Fitting a minibinder to PYRAB09690

A patch of exposed aromatic and aliphatic side chains, bordered by aspartates and an arginine, poses a double problem: a binder must cover the greasy surface closely while leaving the charges with water or a partner. That is the site here, on the uncharacterized HTH-type transcriptional regulator PYRAB09690 from Pyrococcus abyssi.

The target sequence is: MTNASLDDLDRAILKLLKKDARLTIAEISNQLKKPESTVHFRIKKLQERGIIEKYTIIVGEPIKPRKLALVVLEIDMPIIEDFLERYIEYVTKTLSGFSEVLFVAKSGKEKIVALVGGESEESLLKFIEDNIESIPTLRNVMVFPISEIKKGDEIAGFLAEV

The starting minibinder, 70 residues long, is: SEEDEELTHEEVMRAMREFYEIYKKILSADEEDLEYYRRRFRRFYRENRRFFRRFFSPSDLEELRRLINQ

Modelled complex:
Amino acid sequence: MTNASLDDLDRAILKLLKKDARLTIAEISNQLKKPESTVHFRIKKLQERGIIEKYTIIVGEPIKPRKLALVVLEIDMPIIEDFLERYIEYVTKTLSGFSEVLFVAKSGKEKIVALVGGESEESLLKFIEDNIESIPTLRNVMVFPISEIKKGDEIAGFLAEV
Amino acid sequence: SEEDEELTHEEVMRAMREFYEIYKKILSADEEDLEYYRRRFRRFYRENRRFFRRFFSPSDLEELRRLINQ
Repeated sequence: MTNASLDDLDRAILKLLKKDARLTIAEISNQLKKPESTVHFRIKKLQERGIIEKYTIIVGEPIKPRKLALVVLEIDMPIIEDFLERYIEYVTKTLSGFSEVLFVAKSGKEKIVALVGGESEESLLKFIEDNIESIPTLRNVMVFPISEIKKGDEIAGFLAEV
Repeated sequence: SEEDEELTHEEVMRAMREFYEIYKKILSADEEDLEYYRRRFRRFYRENRRFFRRFFSPSDLEELRRLINQ
């Protein structure tokens, strides 16, 4: 039970660390009204279980791009399914090589979804035109410039390459 | 590696674009143009064997031949 599930204390610790991972054991102990040894042990167990996978940072500007676009590619290759899969793998690997491309995922058998960053809408759209829309065999390319992020505004600073 | 694919990205994109163009022409060609595009495909295959090795297995190639019309 304890190793397979999270109790209320585990969740409280995670909530605090999600807000500020630099909190000390003492600070967490004081806020939760739990002994330091208990907090320390719980954090250790959360790490051993992989619930706390790693600590990292969210970067800001100028590393973080100022503009984002969501791009959906549909590959128009109505032939052997294994060939399509190999070509999709090639395209996703190619896209993954661009630092401007923050996220690449396959969707279904014929679609690729990417999140692309740039410093202006103009430079972002030019990058997409030059490097993504130029990919052969596209049935469709849908580009959705993002005007405002309503939730998860830290995503670009989390994904940006240094 | 022994059969490592050494095609550049530009070579792959060019080959993929030409492959798709010829393939679509074969699927849509009138009877009078069909043999022209089949010959063009055979030439393209011979000139681009590395591209086909990278993206097609022997069974894939047999399926492709059947779809194109052998």

All structures and effects on binding are computed, so they are plausible estimates and have not been measured.

The binder's first helix lies across the target's Met77, Phe83, Tyr87, Tyr90 and Pro136, while its third and fourth helices reach the target's Ile80, Phe83 and Arg86. Edits are always to the binder, and every residue numbered above 70 is the target's. Each mutant is made from, and compared with, the best design so far, which I call the baseline.

The first mutant has tyrosine in place of Arg54 and leucine in place of both Phe56 and Glu63, which touch the target's Tyr90, Phe83 and Ile80 respectively. The change seems to do little to predicted binding, so the baseline stays. Tyr54 keeps Tyr90 and makes a backbone hydrogen bond to Arg86, while the binder's Phe55 loses one. Leu56 adds Ile80 and Asp82, and Leu63 stays on Ile80. Gains and losses may simply cancel.

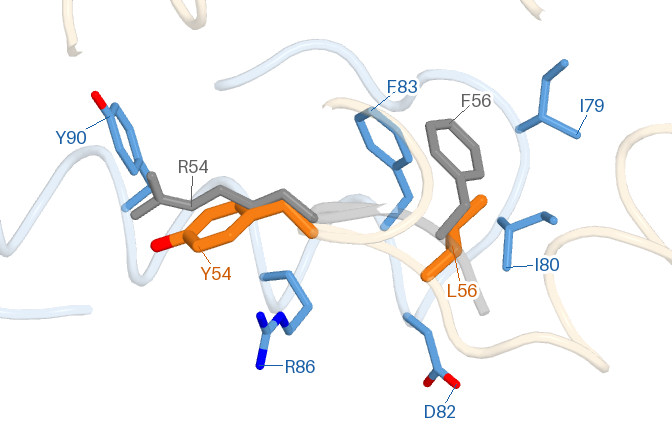
Leucine in place of Phe56 and tyrosine in place of Arg54 near target Phe83, Arg86 and Tyr90, with old side chains gray, new ones orange and target residues blue. Each close-up shows one of several predicted models, with close polar atoms joined by dashes; the text goes by what most predictions agree on, which may be fewer bonds.

Next comes phenylalanine in place of Met16, a first-helix residue nestled among the target's Met77, Phe83, Tyr87 and Pro136. Under this variant, interaction with the target is predicted to be disfavoured. The ring reaches Tyr90 but gives up Met77 and Pro136, and the binder's Arg17 loses its hydrogen bond to the Ser134 backbone. A rigid ring is probably too bulky here.

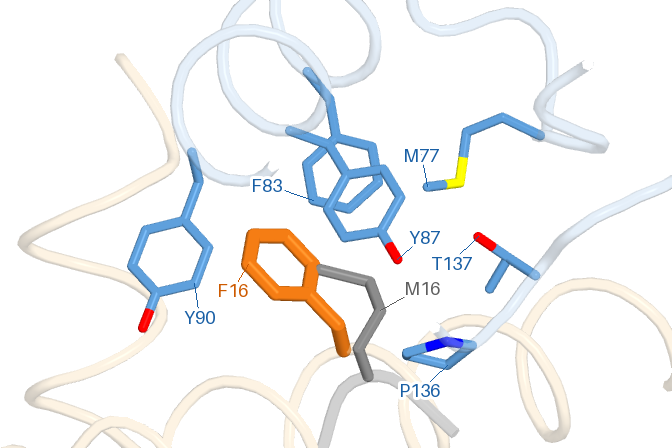
Phenylalanine in place of Met16, among target Met77, Phe83, Tyr87 and Pro136.

Farther along that helix, isoleucine goes in place of Tyr23, which rests on the target's Ile79. As far as predicted binding goes, the edit is about neutral and is not kept. Ile23 holds the same partner, suggesting that this contact does not need a ring.

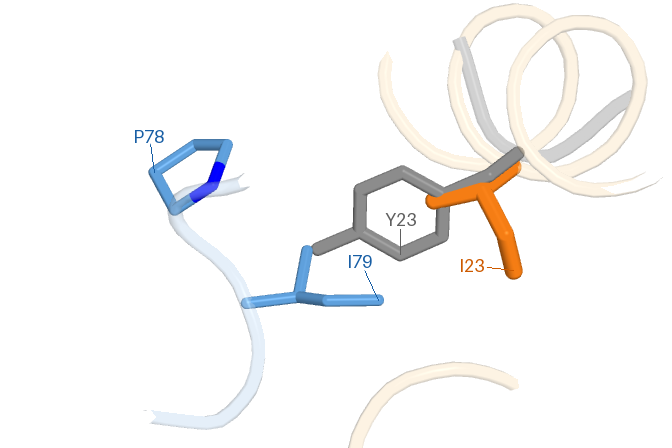
Isoleucine in place of Tyr23, beside target Pro78 and Ile79.

Now take threonine in place of Met16, leucine in place of Phe19 and isoleucine in place of Leu64. Met16 fills the central patch, Phe19 touches the target's Ile79 and Phe83, and Leu64 grazes Ile80. The change seems to hurt modelled binding. Thr16 retains only Tyr87 and Pro136, the other two keep their partners, and the binder's His9 loses its packing against Tyr90 and Thr94. The helix may sit differently, but no single edit can be blamed.

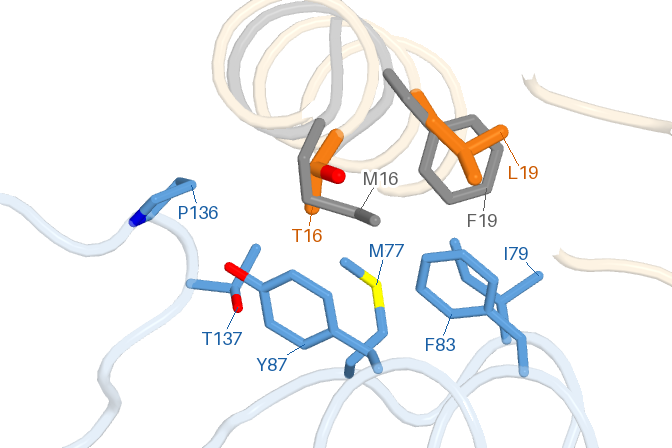
Threonine in place of Met16 and leucine in place of Phe19, near target Ile79, Phe83, Tyr87 and Pro136.

Another mutant has only valine in place of Met16, the residue touching the target's Met77, Phe83, Tyr87 and Pro136. Here interaction is predicted to be favoured, and this becomes the baseline. Val16 touches just Tyr87 and Pro136, but the binder's Phe19 and Tyr23 now reach Ile80, and its Phe51 meets Phe83. A compact side chain probably lets its neighbours settle onto the target.

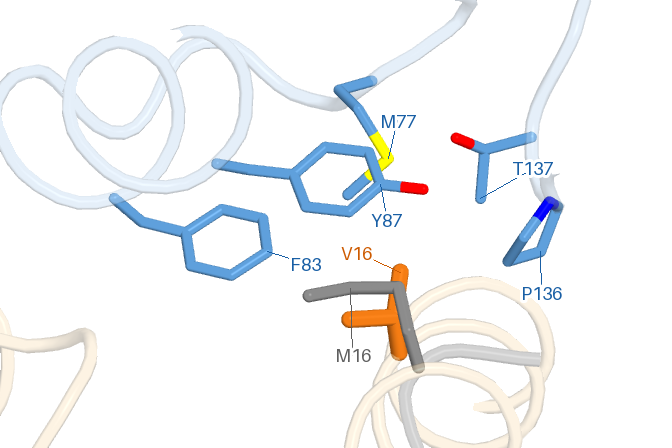
Valine in place of Met16, among target Met77, Phe83, Tyr87 and Pro136.

Onto this go threonine in place of Val16, leucine in place of Phe19 and tryptophan in place of Phe55. Val16 touches the target's Tyr87 and Pro136; Phe19 covers Met77, Ile80 and Phe83; and Phe55, on the third helix, lies against Phe83, Arg86, Tyr87 and Tyr90. For predicted binding, the combination is strongly detrimental. Thr16 trades Pro136 for Met77 and Phe83, Trp55 loses Tyr87, and Leu19 touches only Ile79. Losing the broad coverage of Phe19 may be part of the cost.

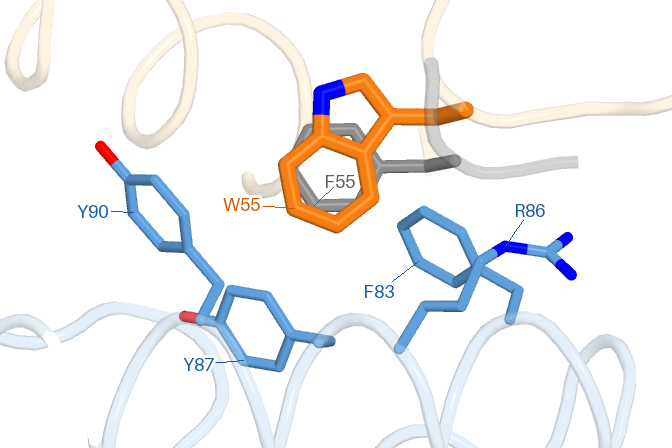
Tryptophan in place of Phe55, against target Phe83, Arg86, Tyr87 and Tyr90.

Consider methionine in place of Tyr20, which hydrogen bonds to the target's Asp76 and lies along Met77, Pro78 and Thr137. The change seems to do essentially nothing to computed binding, and tyrosine stays. Met20 keeps only Pro78 and Thr137, but the binder's Lys24 forms a salt bridge with Asp76, which may compensate for the lost hydrogen bonds.

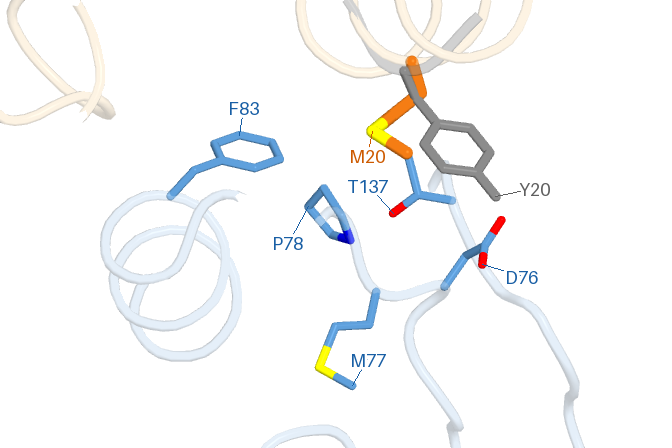
Methionine in place of Tyr20, near target Asp76, Met77, Pro78 and Thr137.

The next mutant has aspartate in place of His9, arginine in place of Lys24 and glutamine in place of Arg54. His9 sits against the target's Tyr90 and Thr94 and hydrogen bonds to the former, Lys24 brushes Asp76, and the Arg54 backbone bonds to Arg86. Under this variant, interaction is expected to be strongly disfavoured. Asp9 keeps the hydrogen bond but loses the packing, while Arg24 and Gln54 make only glancing contact. A small carboxylate may be a poor substitute for a ring on this surface.

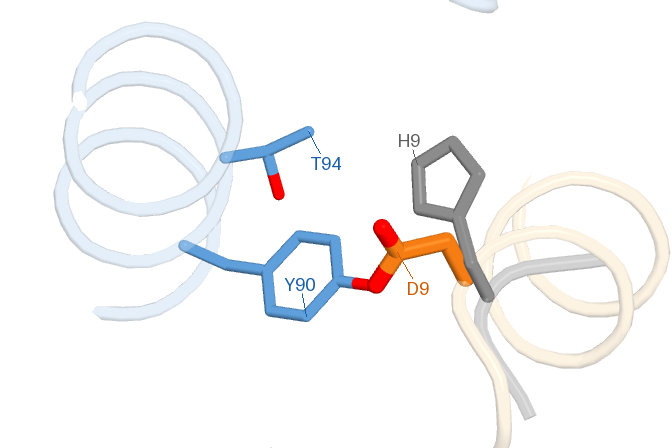
Aspartate in place of His9, beside target Tyr90 and Thr94.

Tryptophan in place of Phe55 now comes alone, at the spot bounded by the target's Phe83, Arg86, Tyr87 and Tyr90. As far as binding goes, it is predicted to be detrimental. Trp55 keeps those partners and adds a backbone hydrogen bond to Arg86, yet the binder's Phe19 and Phe56 both lose Ile80. In this background the larger ring may displace its neighbours.

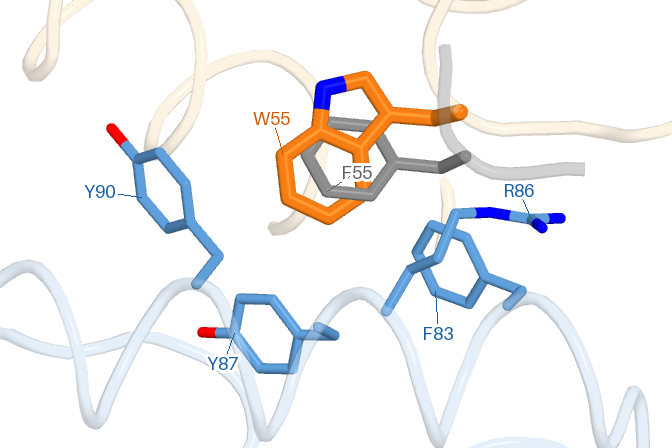
Tryptophan in place of Phe55, among target Phe83, Arg86, Tyr87 and Tyr90.

Then come valine in place of Met13, phenylalanine in place of Tyr23 and glutamine in place of Phe55. Met13 touches the target's Tyr87, Tyr90 and Pro136, Tyr23 touches Pro78 and Ile80, and Phe55 sits among the aromatics. The change seems to hurt predicted binding badly. The binder cannot be placed reliably, so there are no contacts to interpret, though stripping hydrophobic cover from Tyr87 and Tyr90 is a plausible cause.

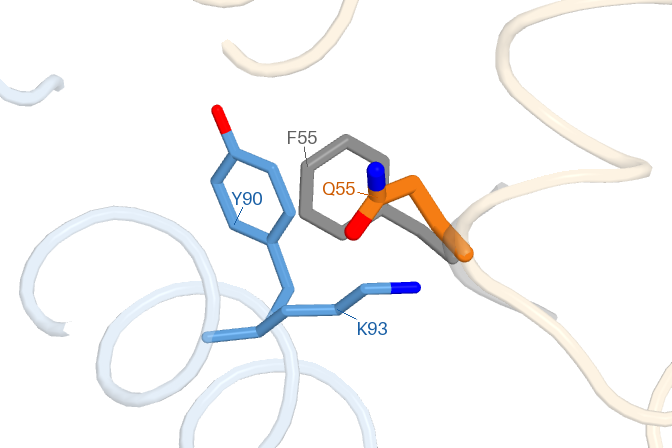
Glutamine in place of Phe55, with the old binder overlaid on the new pose near target Tyr90 and Lys93.

Another mutant carries leucine in place of His9 and isoleucine in place of both Phe19 and Arg54. His9 meets the target's Tyr90 and Thr94, Phe19 spans Met77, Ile80 and Phe83, and Arg54 bonds through its backbone to Arg86. Interaction is predicted to be heavily disfavoured. Again no trustworthy arrangement emerges. Greasiness alone apparently cannot replace the shape or polar groups of these residues.

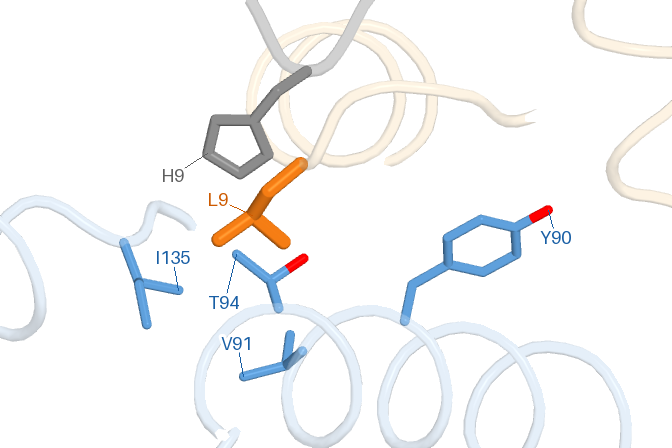
Leucine in place of His9, near target Tyr90, Val91, Thr94 and Ile135.

Next are threonine in place of Val16, glutamine in place of Tyr23 and valine in place of Ile68. Val16 touches the target's Tyr87 and Pro136, Tyr23 covers Pro78 and Ile80, and Ile68 has no lasting partner. For modelled binding, the set is detrimental. Contacts at 16 and 68 are unchanged, while Gln23 moves to Ile79 and hydrogen bonds to its backbone. The binder's Phe19 loses Ile80 and its Tyr20 loosens from Asp76, so the fit along this target loop may suffer.

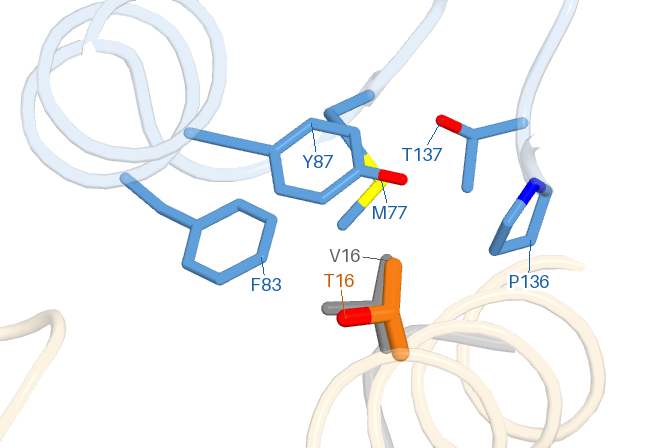
Threonine in place of Val16, near target Phe83, Tyr87 and Pro136.

Now combine threonine in place of Val16, tryptophan in place of Phe55 and isoleucine in place of Glu63. Val16 meets the target's Tyr87 and Pro136, Phe55 meets the aromatics and Arg86, and Glu63, on the fourth helix, has no consistent contact. The change seems to help predicted binding, and all three edits enter the baseline. Thr16 keeps its partners, Trp55 lets go of Tyr87, Ile63 reaches Ile79, and the binder's Lys24 pairs with Asp76. Since tryptophan alone was unfavourable, its effect probably depends on its company, perhaps the new hydrophobic contact at 63.

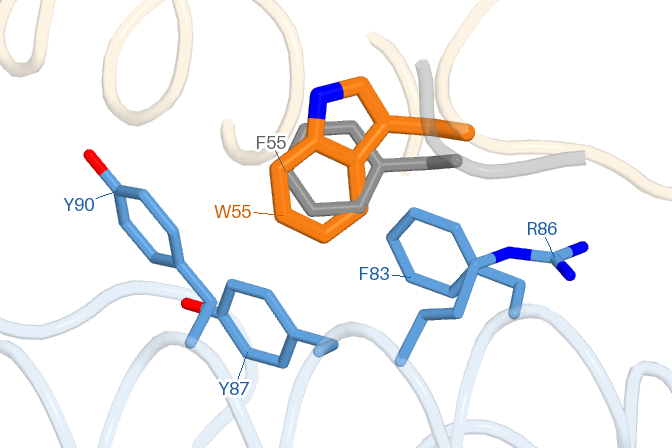
Tryptophan in place of Phe55, beside target Phe83, Arg86, Tyr87 and Tyr90.

The following mutant has serine in place of Thr8, leucine in place of Phe56 and arginine in place of Ser59. Thr8 has no regular partner, Phe56 reaches from a loop to the target's Ile80 and Phe83, and Ser59 skims Asp82. Under this variant, interaction is expected to be sharply disfavoured. Ser8 stays free, Leu56 keeps only Phe83, and Arg59 forms a salt bridge with Asp82, while the binder's Asp60 loses its hydrogen bond to the Asp82 backbone. An exposed ion pair may not repay that disturbance.

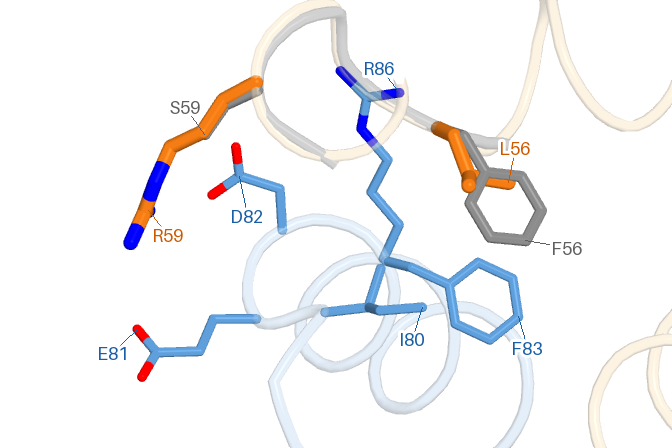
Leucine in place of Phe56 and arginine in place of Ser59, near target Ile80, Asp82 and Phe83.

Take histidine in place of Lys24, isoleucine in place of Trp55 and tyrosine in place of Phe56. Lys24 pairs with the target's Asp76, Trp55 covers Phe83, Arg86 and Tyr90, and Phe56 touches Ile80 and Phe83. As far as predicted binding goes, this is severely detrimental. The placement is too uncertain to read. Both mutants lacking a ring at 55 end this way, which suggests that the ring matters, although each carries other edits.

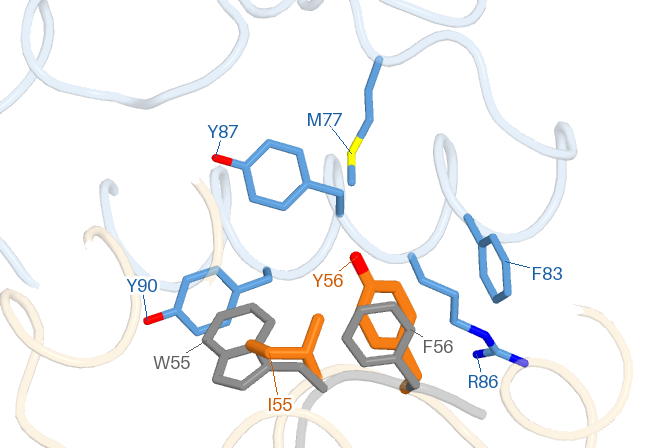
Tyrosine in place of Phe56 and isoleucine in place of Trp55, with the old binder overlaid on the new pose near target Phe83, Arg86, Tyr87 and Tyr90.

A single edit puts valine in place of Thr16, which touches the target's Tyr87 and Pro136. The change seems to hurt predicted binding, though with some doubt, and threonine stays. Val16 trades Pro136 for Phe83, and the binder's Phe19 and Tyr23 lose Met77. The two side chains are nearly the same size, and the contacts reveal no specific role for the hydroxyl.

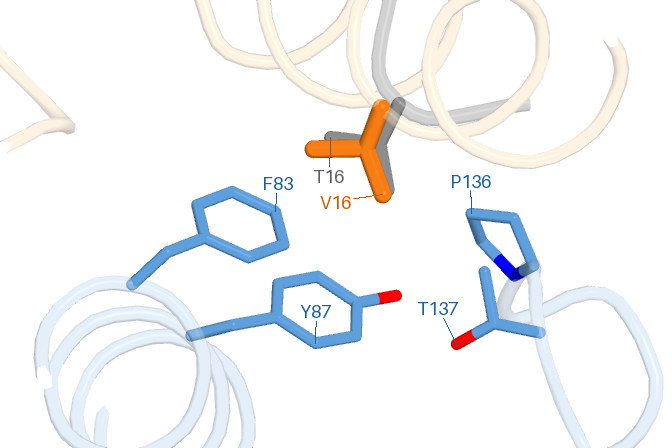
Valine in place of Thr16, among target Phe83, Tyr87, Pro136 and Thr137.

Another mutant has leucine in place of Tyr23, glutamine in place of Arg54 and leucine in place of Phe56. Tyr23 lies on the target's Met77, Pro78 and Ile80 and hydrogen bonds to the Pro78 backbone, Arg54 grazes Arg86, and Phe56 touches Ile80 and Phe83. Interaction is predicted to be favoured, and the edits are kept. Leu23 holds Pro78 and Ile80, the Gln54 backbone bonds to Arg86, and Leu56 holds Phe83, which the binder's Thr16 and Phe19 now also reach. Smaller side chains may allow closer seating, and removing a positive charge near Arg86 may help. Gln54 and Leu56 each appeared in much poorer mutants too, so the credit belongs to the set.

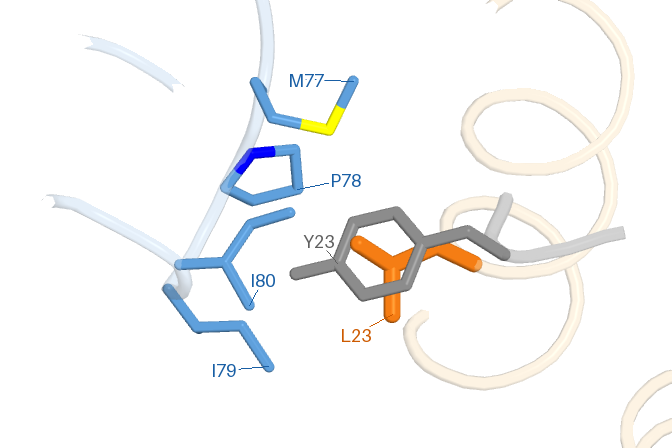
Leucine in place of Tyr23, beside target Met77, Pro78, Ile79 and Ile80.

This last mutant is the best design overall, with a confidently modelled interface and predicted binding far better than at the start. It carries Thr16, Leu23, Gln54, Trp55, Leu56 and Ile63, and its sequence is: SEEDEELTHEEVMRATREFYEILKKILSADEEDLEYYRRRFRRFYRENRRFFRQWLSPSDLEILRRLINQ

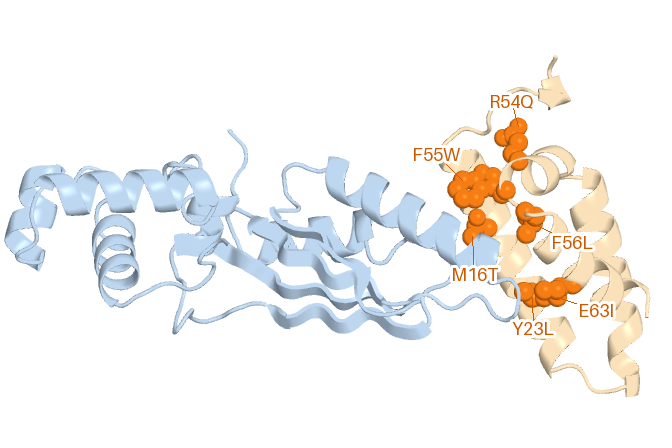
The whole final complex, with the target pale blue, the binder pale orange and side chains that differ from the start as orange spheres.

The predictions favour a binder that covers the target's Phe83, Tyr87 and Tyr90 with side chains of well-matched size. Binder position 16 does best small and branched, as threonine or valine, flanked by Met13 and Phe19. Position 55 appears to need an aromatic ring, with tryptophan succeeding only alongside Thr16 and Ile63. His9 offers the target's Tyr90 both packing and a hydrogen bond. Every mutant replacing His9 or Phe19 fares worse, although neither is edited alone.

Around that core, the predictions favour hydrophobic side chains at binder positions 23, 56 and 63, facing the target's stretch from Pro78 to Phe83. Hydrogen bonds line the rim, from the binder's Arg17, Tyr20, Gln54 and Ser57 to the target's Ser134, Asp76, Arg86 and Asp82, though Tyr20 can give way to methionine. They argue against bulk at 16, against giving up the rings at 9, 19 and 55, and against counting on a new salt bridge or hydrogen bond to make up for disturbed packing.